# Side-chain changes in a nanobody against a bacterial GIY-YIG protein

The target was a bacterial GIY-YIG domain-containing protein, and the sequence used may represent a single domain.

Target sequence: MFYYTYILLSLKNNSFYIGFTSDLRKRVKQHNSGKSLATKPFRPYKLIFYEAFLNRIDAKKREVYLKSGYGKKTINKLLSKYFCS

Starting nanobody: QVQLQESGGGLVQAGGSLRLSCTTSGFTSSIIVLSWFRQAPGEEREFVGAILARDGETYYADSVKGRFTISRDNAKNTFYLQMNSLKTEDTAVYYCAALAREGDSDDVLLLKRYWGQGTQVTVSS

Predicted complex (target, then binder):
Amino acid sequence: MFYYTYILLSLKNNSFYIGFTSDLRKRVKQHNSGKSLATKPFRPYKLIFYEAFLNRIDAKKREVYLKSGYGKKTINKLLSKYFCS
Amino acid sequence: QVQLQESGGGLVQAGGSLRLSCTTSGFTSSIIVLSWFRQAPGEEREFVGAILARDGETYYADSVKGRFTISRDNAKNTFYLQMNSLKTEDTAVYYCAALAREGDSDDVLLLKRYWGQGTQVTVSS
């Protein structure tokens, strides 16, 4: 069973949301259906990146890292070609 | 210079149809998202729908799902909002917008939304 760290892009206001889940498809649907206070006002979202881990703690640590100031540099590298077509 | 220009607005009876166009020009970086917003007098600007430039996936606000369709003609640098089954609450100024990477920044997450000047849509009962 995999655990996921993921990044959403708001199509409404261009904001990024970083999260963690064991069920990526279900969680993205929950965000877009308004079931999360943090993401409800800025729907709809596009899933633009995810990573899969066998260990739940590794996925959670990755989420914390990506939310940090140092994580911004990593995100820039991970998405460098997605925004440069 | 980046420009977005809407056209196709006008007066239409409830139940009718209208097609808006938005022509884009002057972008030096790739457009990521093309979108439509609308604003009625005294209200906040409301998201209507979007099309992702890379794969053509579309997204719509609940209030317009099943009635509005977004499409794109890459050869003409134009995207469209087809509005069917119009209601009086659809009356608004409609704006097209494009999301693109800002300038020559080395921060690929520095995105900017560029706006057209708007076109009026009025739906009469």

The target site combined strand and loop residues (including L11, N14, F16, P44 and K46) with a largely helical C-terminal region (K72, K73, I75, N76 and Y82 to S85). All structures and outcomes described here were predicted by computation, and none was measured. Numbering is sequential along each chain, and mutated positions always belong to the binder.

## The strand face and target K46

Trial 1 changed L to F at position 99 and L to I at position 109, in CDR3, where the leucines lay against target N14 and F16, respectively. Computed binding went down. F99 added target L9, while I109 left F16 for target N76, S80 and F83, and binder V108 lost its hold on N76 and F83. This rearrangement may have cost more than it gained.

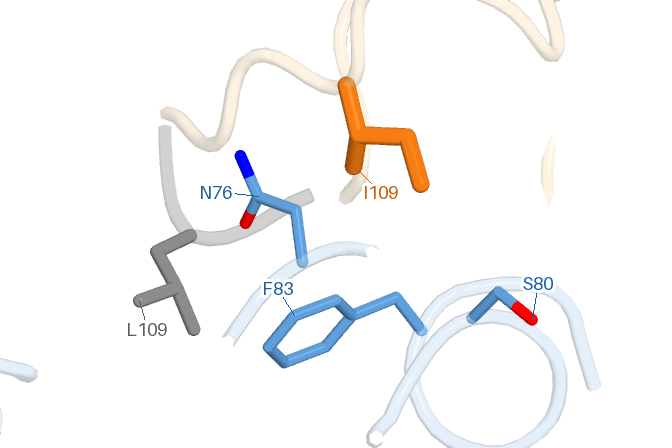
L to I at position 109 near target N76, S80 and F83, with the old binder overlaid on the new pose (old side chain gray, new orange, target blue). Only one of the repeated predictions is pictured each time, with dashes for its possible hydrogen bonds; the discussion ignores those that don't recur across predictions.

Trial 2 changed Y to L at position 59 (CDR2) and R to V at position 101 (CDR3). The tyrosine had rested on target L11 and P44, and the arginine on C84. Predicted binding was far weaker. The complex could not be modelled reliably, so no contacts were available to explain the loss.

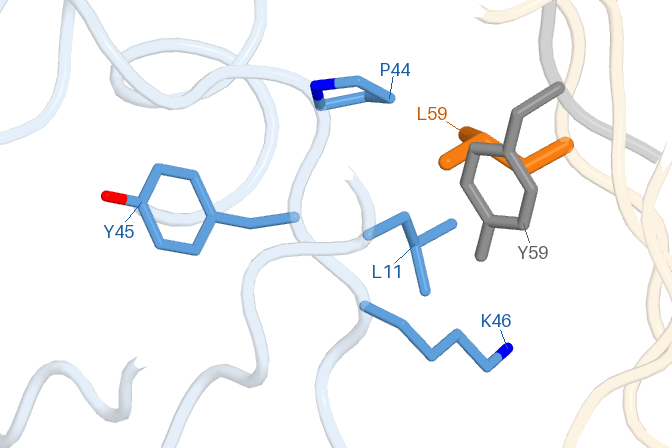
Y to L at position 59, with target L11, P44, Y45 and K46.

Trial 3 changed V to I at position 33 (CDR1) and L to D at position 52 (CDR2). Both original residues touched target L11, and the leucine also met K46. The pair was predicted to boost binding and gave the new working design. I33 stayed on L11, while D52 formed a salt bridge with target K46 and a hydrogen bond to Y82. A carboxylate probably suited the lysine's charge and the tyrosine's hydroxyl better than leucine had, although neither mutation was tested alone.

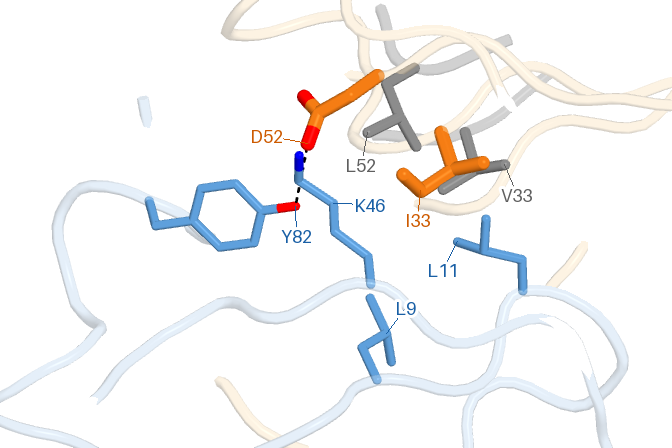
L to D at position 52 and V to I at position 33, with target L9, L11, K46 and Y82.

Trial 4 changed R to F at position 54 (CDR2) and L to F at position 99. The arginine had lain against target Y82 and hydrogen-bonded to its backbone, and the leucine had touched N14. Computed binding was essentially unchanged, and neither mutation was kept. F54 contacted target Y82 and S85, and F99 remained on N14. New packing may have offset lost polar contacts, including those of binder D107 with target K72 and N76.

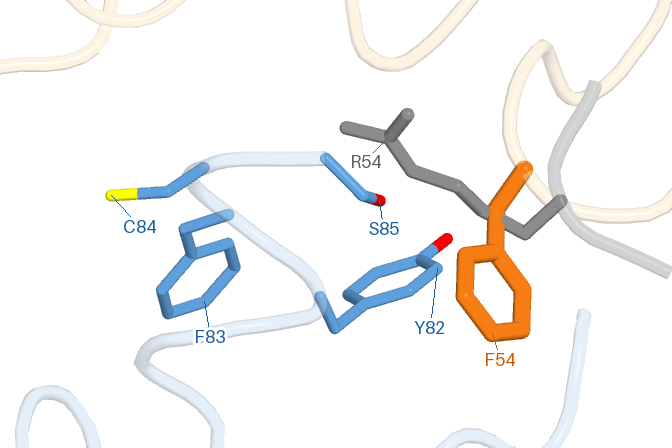
R to F at position 54, with target Y82, F83, C84 and S85.

Trial 5 changed A to P at position 50 and D to L at position 52, both in CDR2. The alanine had grazed target L11, and the aspartate had engaged K46 and Y82. This variant was expected to be a much weaker binder. Both new residues met L11, but L52 could form neither the salt bridge nor the hydrogen bond. That loss was a plausible cause, and proline may also have strained the backbone.

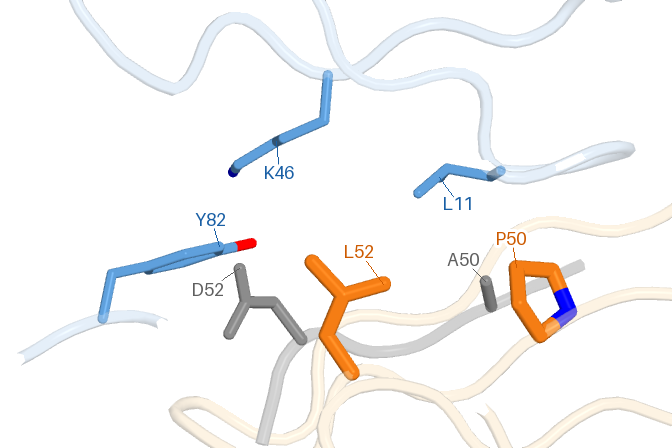
D to L at position 52 and A to P at position 50, with target L11, K46 and Y82.

## The helical face and target Y82

Trial 6 changed D to H at position 106 and L to I at position 109, both in CDR3. The aspartate had scarcely reached target N76, while the leucine sat against F16, I75 and F83. Computed binding went up, and both mutations entered the working design. H106 made a backbone hydrogen bond to target N76, and I109 added N76 to the leucine's partners. Binder R101 also gained a hydrogen bond to N76, suggesting that the loop as a whole fitted this asparagine better. Isoleucine had sat differently in trial 1, so its value may depend on its neighbours.

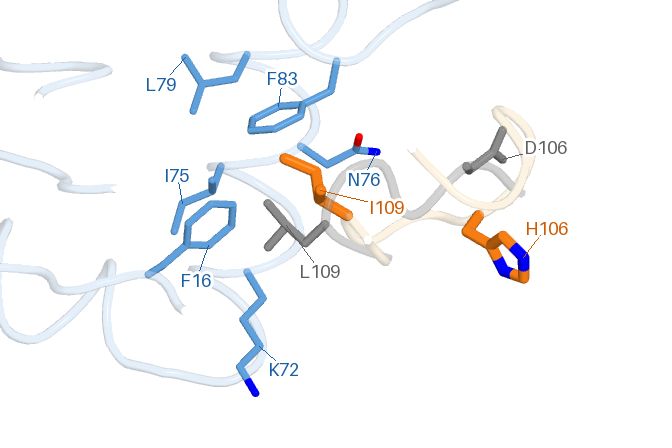
L to I at position 109 and D to H at position 106, with target F16, I75, N76 and F83 among the residues drawn.

Trial 7 changed V to F at position 108 and I to L at position 109. The valine had rested against target K72 and K73, and the isoleucine against F16, I75, N76 and F83. The mutations were predicted to diminish binding. L109 kept the same partners, but F108 left the lysines and only brushed N76. The ring may have been too bulky to lie along the lysines' hydrocarbon stems.

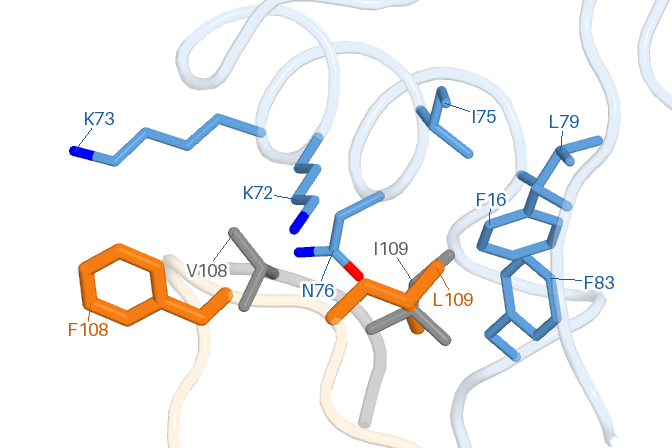
V to F at position 108 and I to L at position 109, with target residues including F16, K72, K73 and N76.

Trial 8 changed I to V at position 32 (CDR1) and D to N at position 104 (CDR3). The isoleucine had contacted target Y82 and F83, and the aspartate had skimmed S85. Predicted binding was about the same, and the working design was retained. V32 reached both aromatic residues, whereas N104 had no stable partner, so the important packing apparently survived.

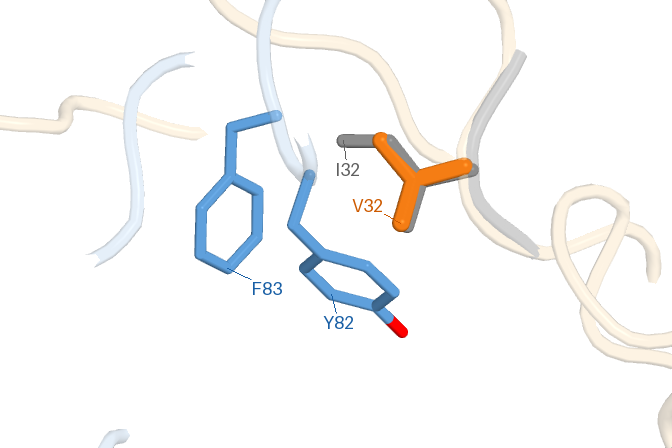
I to V at position 32, with target Y82 and F83.

Trial 9 changed D to E at position 52 and D to S at position 107 (CDR3). D52 had engaged target K46 and Y82, while D107 had a salt bridge to K73 and a backbone hydrogen bond to N76. The pair was expected to reduce affinity. E52 preserved the polar bonds but not the packing, and binder R54 lost target Y82 and C84. S107 merely rested on K73. Either glutamate's extra length or the missing charge at 107 could have been responsible.

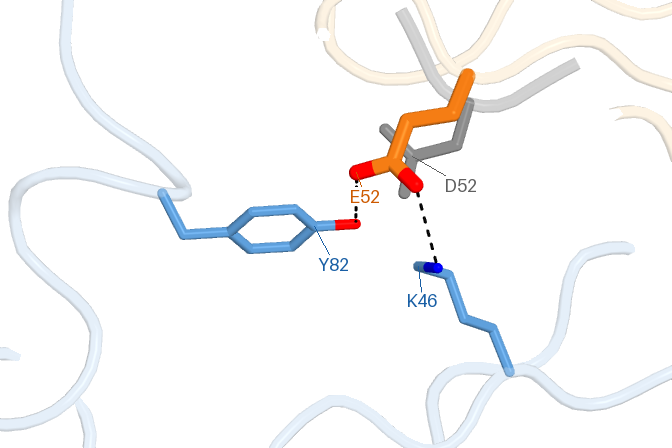
D to E at position 52, with target K46 and Y82.

Trial 10 changed V to S at position 108 and I to L at position 109, replacing residues that met the target's K72 and K73 and its patch around I75, respectively. Computed binding went down sharply. S108 made only a marginal contact with target N76, L109 lost I75, and binder D107 no longer lay against K73. Serine was probably too small and polar to stand in for valine, though the leucine may have contributed.

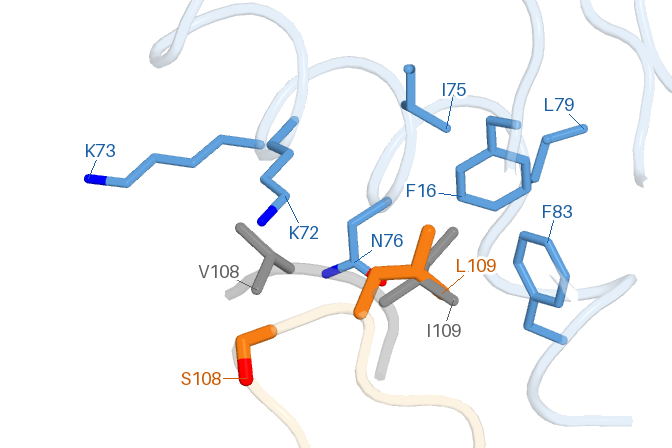
V to S at position 108 and I to L at position 109, with target residues including K72, K73, I75 and N76.

Trial 11 changed V to N at position 108, beside target K72 and K73, and again I to L at position 109, beside I75. Predicted binding was weaker. N108 found no lasting contact, and L109 again lost I75. Aromatic and polar replacements had both left the lysines, suggesting a need for a compact nonpolar residue, although each had been accompanied by L109.

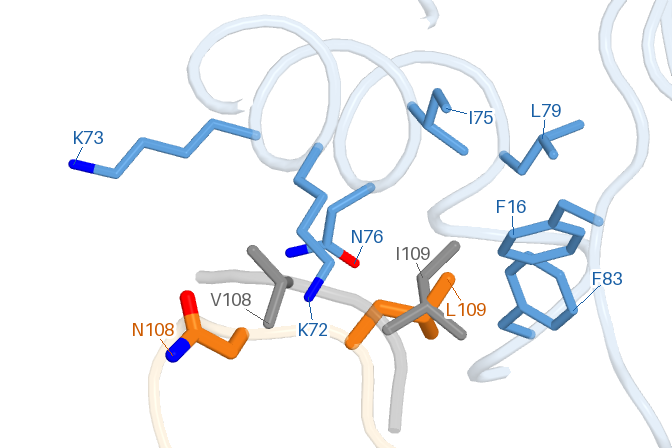
V to N at position 108 and I to L at position 109, with target residues including K72, K73, I75 and F83.

## Contacts of CDR2 and CDR3 across the site

Trial 12 changed Y to E at position 59 and L to W at position 111 (CDR3). The tyrosine had lain on target L11 and K46, hydrogen-bonding to the latter, and the leucine on N14, F16 and F83. The mutations were predicted to diminish binding greatly. No dependable pose emerged, so lost aromatic packing at 59 and crowding at 111 remained conjectures.

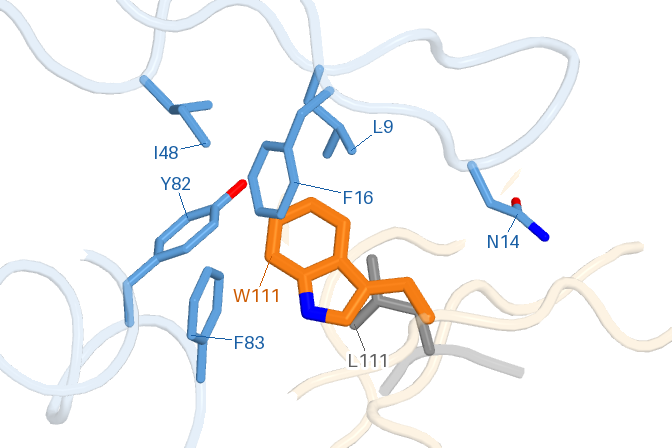
L to W at position 111, with target L9, N14, F16, I48, Y82 and F83.

Trial 13 changed R to F at position 54 and Y to F at position 59. The arginine had touched target Y82 and hydrogen-bonded to the backbones of Y82 and C84, while the tyrosine had engaged L11 and K46. Predicted binding was stronger, and this became the working design. F54 lay against Y82, and F59 covered target L11, P44 and K46. Nonpolar packing seemingly outweighed the lost hydrogen bonds. F54 had brought no net gain with a different partner in trial 4, so the individual contributions were unresolved.

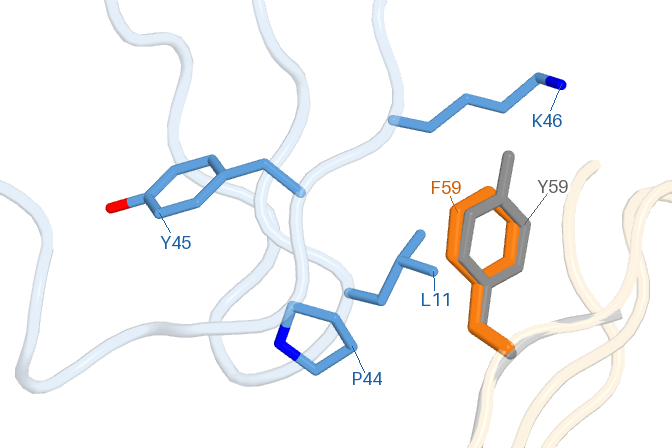
Y to F at position 59, with target L11, P44, Y45 and K46.

Trial 14 changed F to Y at position 59 and I to L at position 109. The phenylalanine had covered target L11, P44 and K46, and the isoleucine F16, I75, N76 and F83. The variant was expected to be a weaker binder. Y59 traded P44 for a hydrogen bond to K46, and L109 traded N76 for target K72. Binder R101 also lost its bond to N76, so either region could have accounted for the decline.

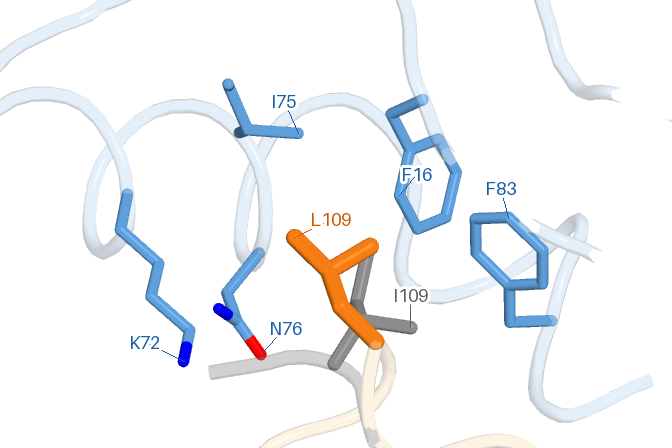
I to L at position 109, with target F16, K72, I75, N76 and F83.

Trial 15 changed R to H at position 101 and H to Y at position 106. Both old residues had hydrogen-bonded to target N76, and the arginine had also touched C84. Computed binding went down. H101 retained only C84, and Y106 made glancing contact with N76 and C84, which pointed to the lost hydrogen bonds as a likely cause.

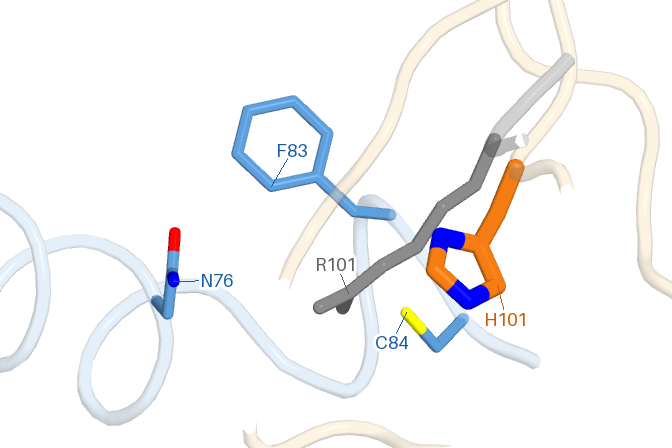
R to H at position 101, with target N76, F83 and C84.

Trial 16 changed F to S at position 54 and V to N at position 108, where the old residues had met target Y82 and the K72 and K73 pair, respectively. The mutations were expected to reduce affinity. S54 hardly reached Y82, and N108 had no persistent partner. Both polar replacements probably sacrificed useful nonpolar contact.

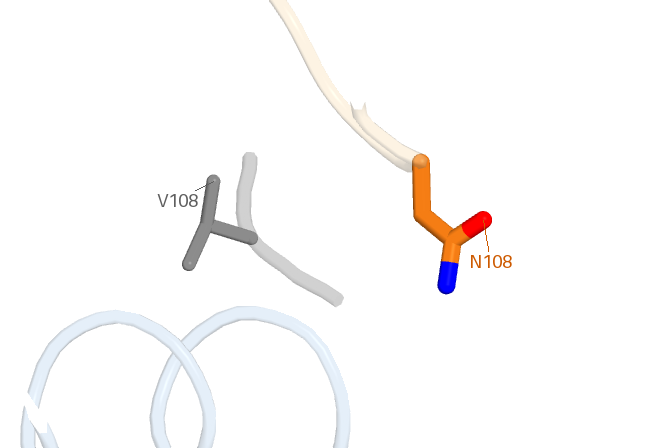
V to N at position 108, with the old binder overlaid on the new pose and no target residue near enough to draw.

## The complete interface

The best design came from trial 13 and carried I33 and D52 from trial 3, H106 and I109 from trial 6, and its own F54 and F59. Its predicted binding was far stronger than that of the starting nanobody, and its interface was modelled with confidence.

Final nanobody: QVQLQESGGGLVQAGGSLRLSCTTSGFTSSIIILSWFRQAPGEEREFVGAIDAFDGETFYADSVKGRFTISRDNAKNTFYLQMNSLKTEDTAVYYCAALAREGDSHDVILLKRYWGQGTQVTVSS

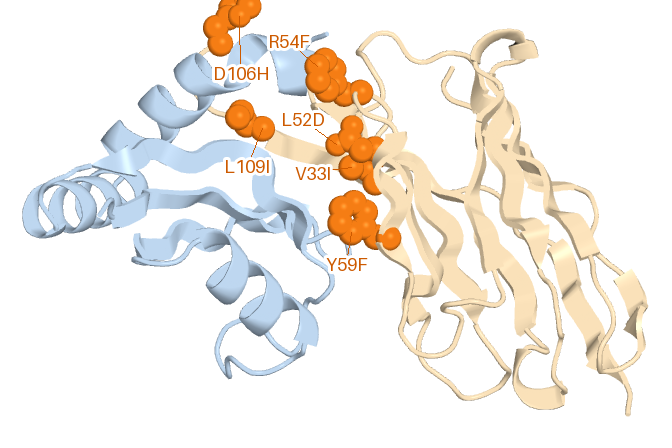
The final complex, with the target pale blue, the binder pale orange and side chains that differ from the start as orange spheres.

The predictions favored a short acidic residue at position 52 to link target K46 and Y82, with binder D55 and E57 also pairing with K46. Around it they favored nonpolar packing: phenylalanines at 54 and 59 against target Y82 and the L11 and P44 patch, and branched aliphatic residues at 32 and 33. In CDR3, the preferred arrangement placed binder R101, H106 and D107 in hydrogen bonds with target N76, a compact valine at 108 along K72 and K73, isoleucine at 109 against F16, I75 and F83, and leucine at 111 against N14 and F83.

The predictions disfavored designs that replaced the aspartate at 52 or 107, removed the ring at 59, put aromatic or polar residues at 108, introduced tryptophan at 111 or gave up hydrogen bonds to target N76. Because the mutations were made in pairs, each single-position preference remained an inference.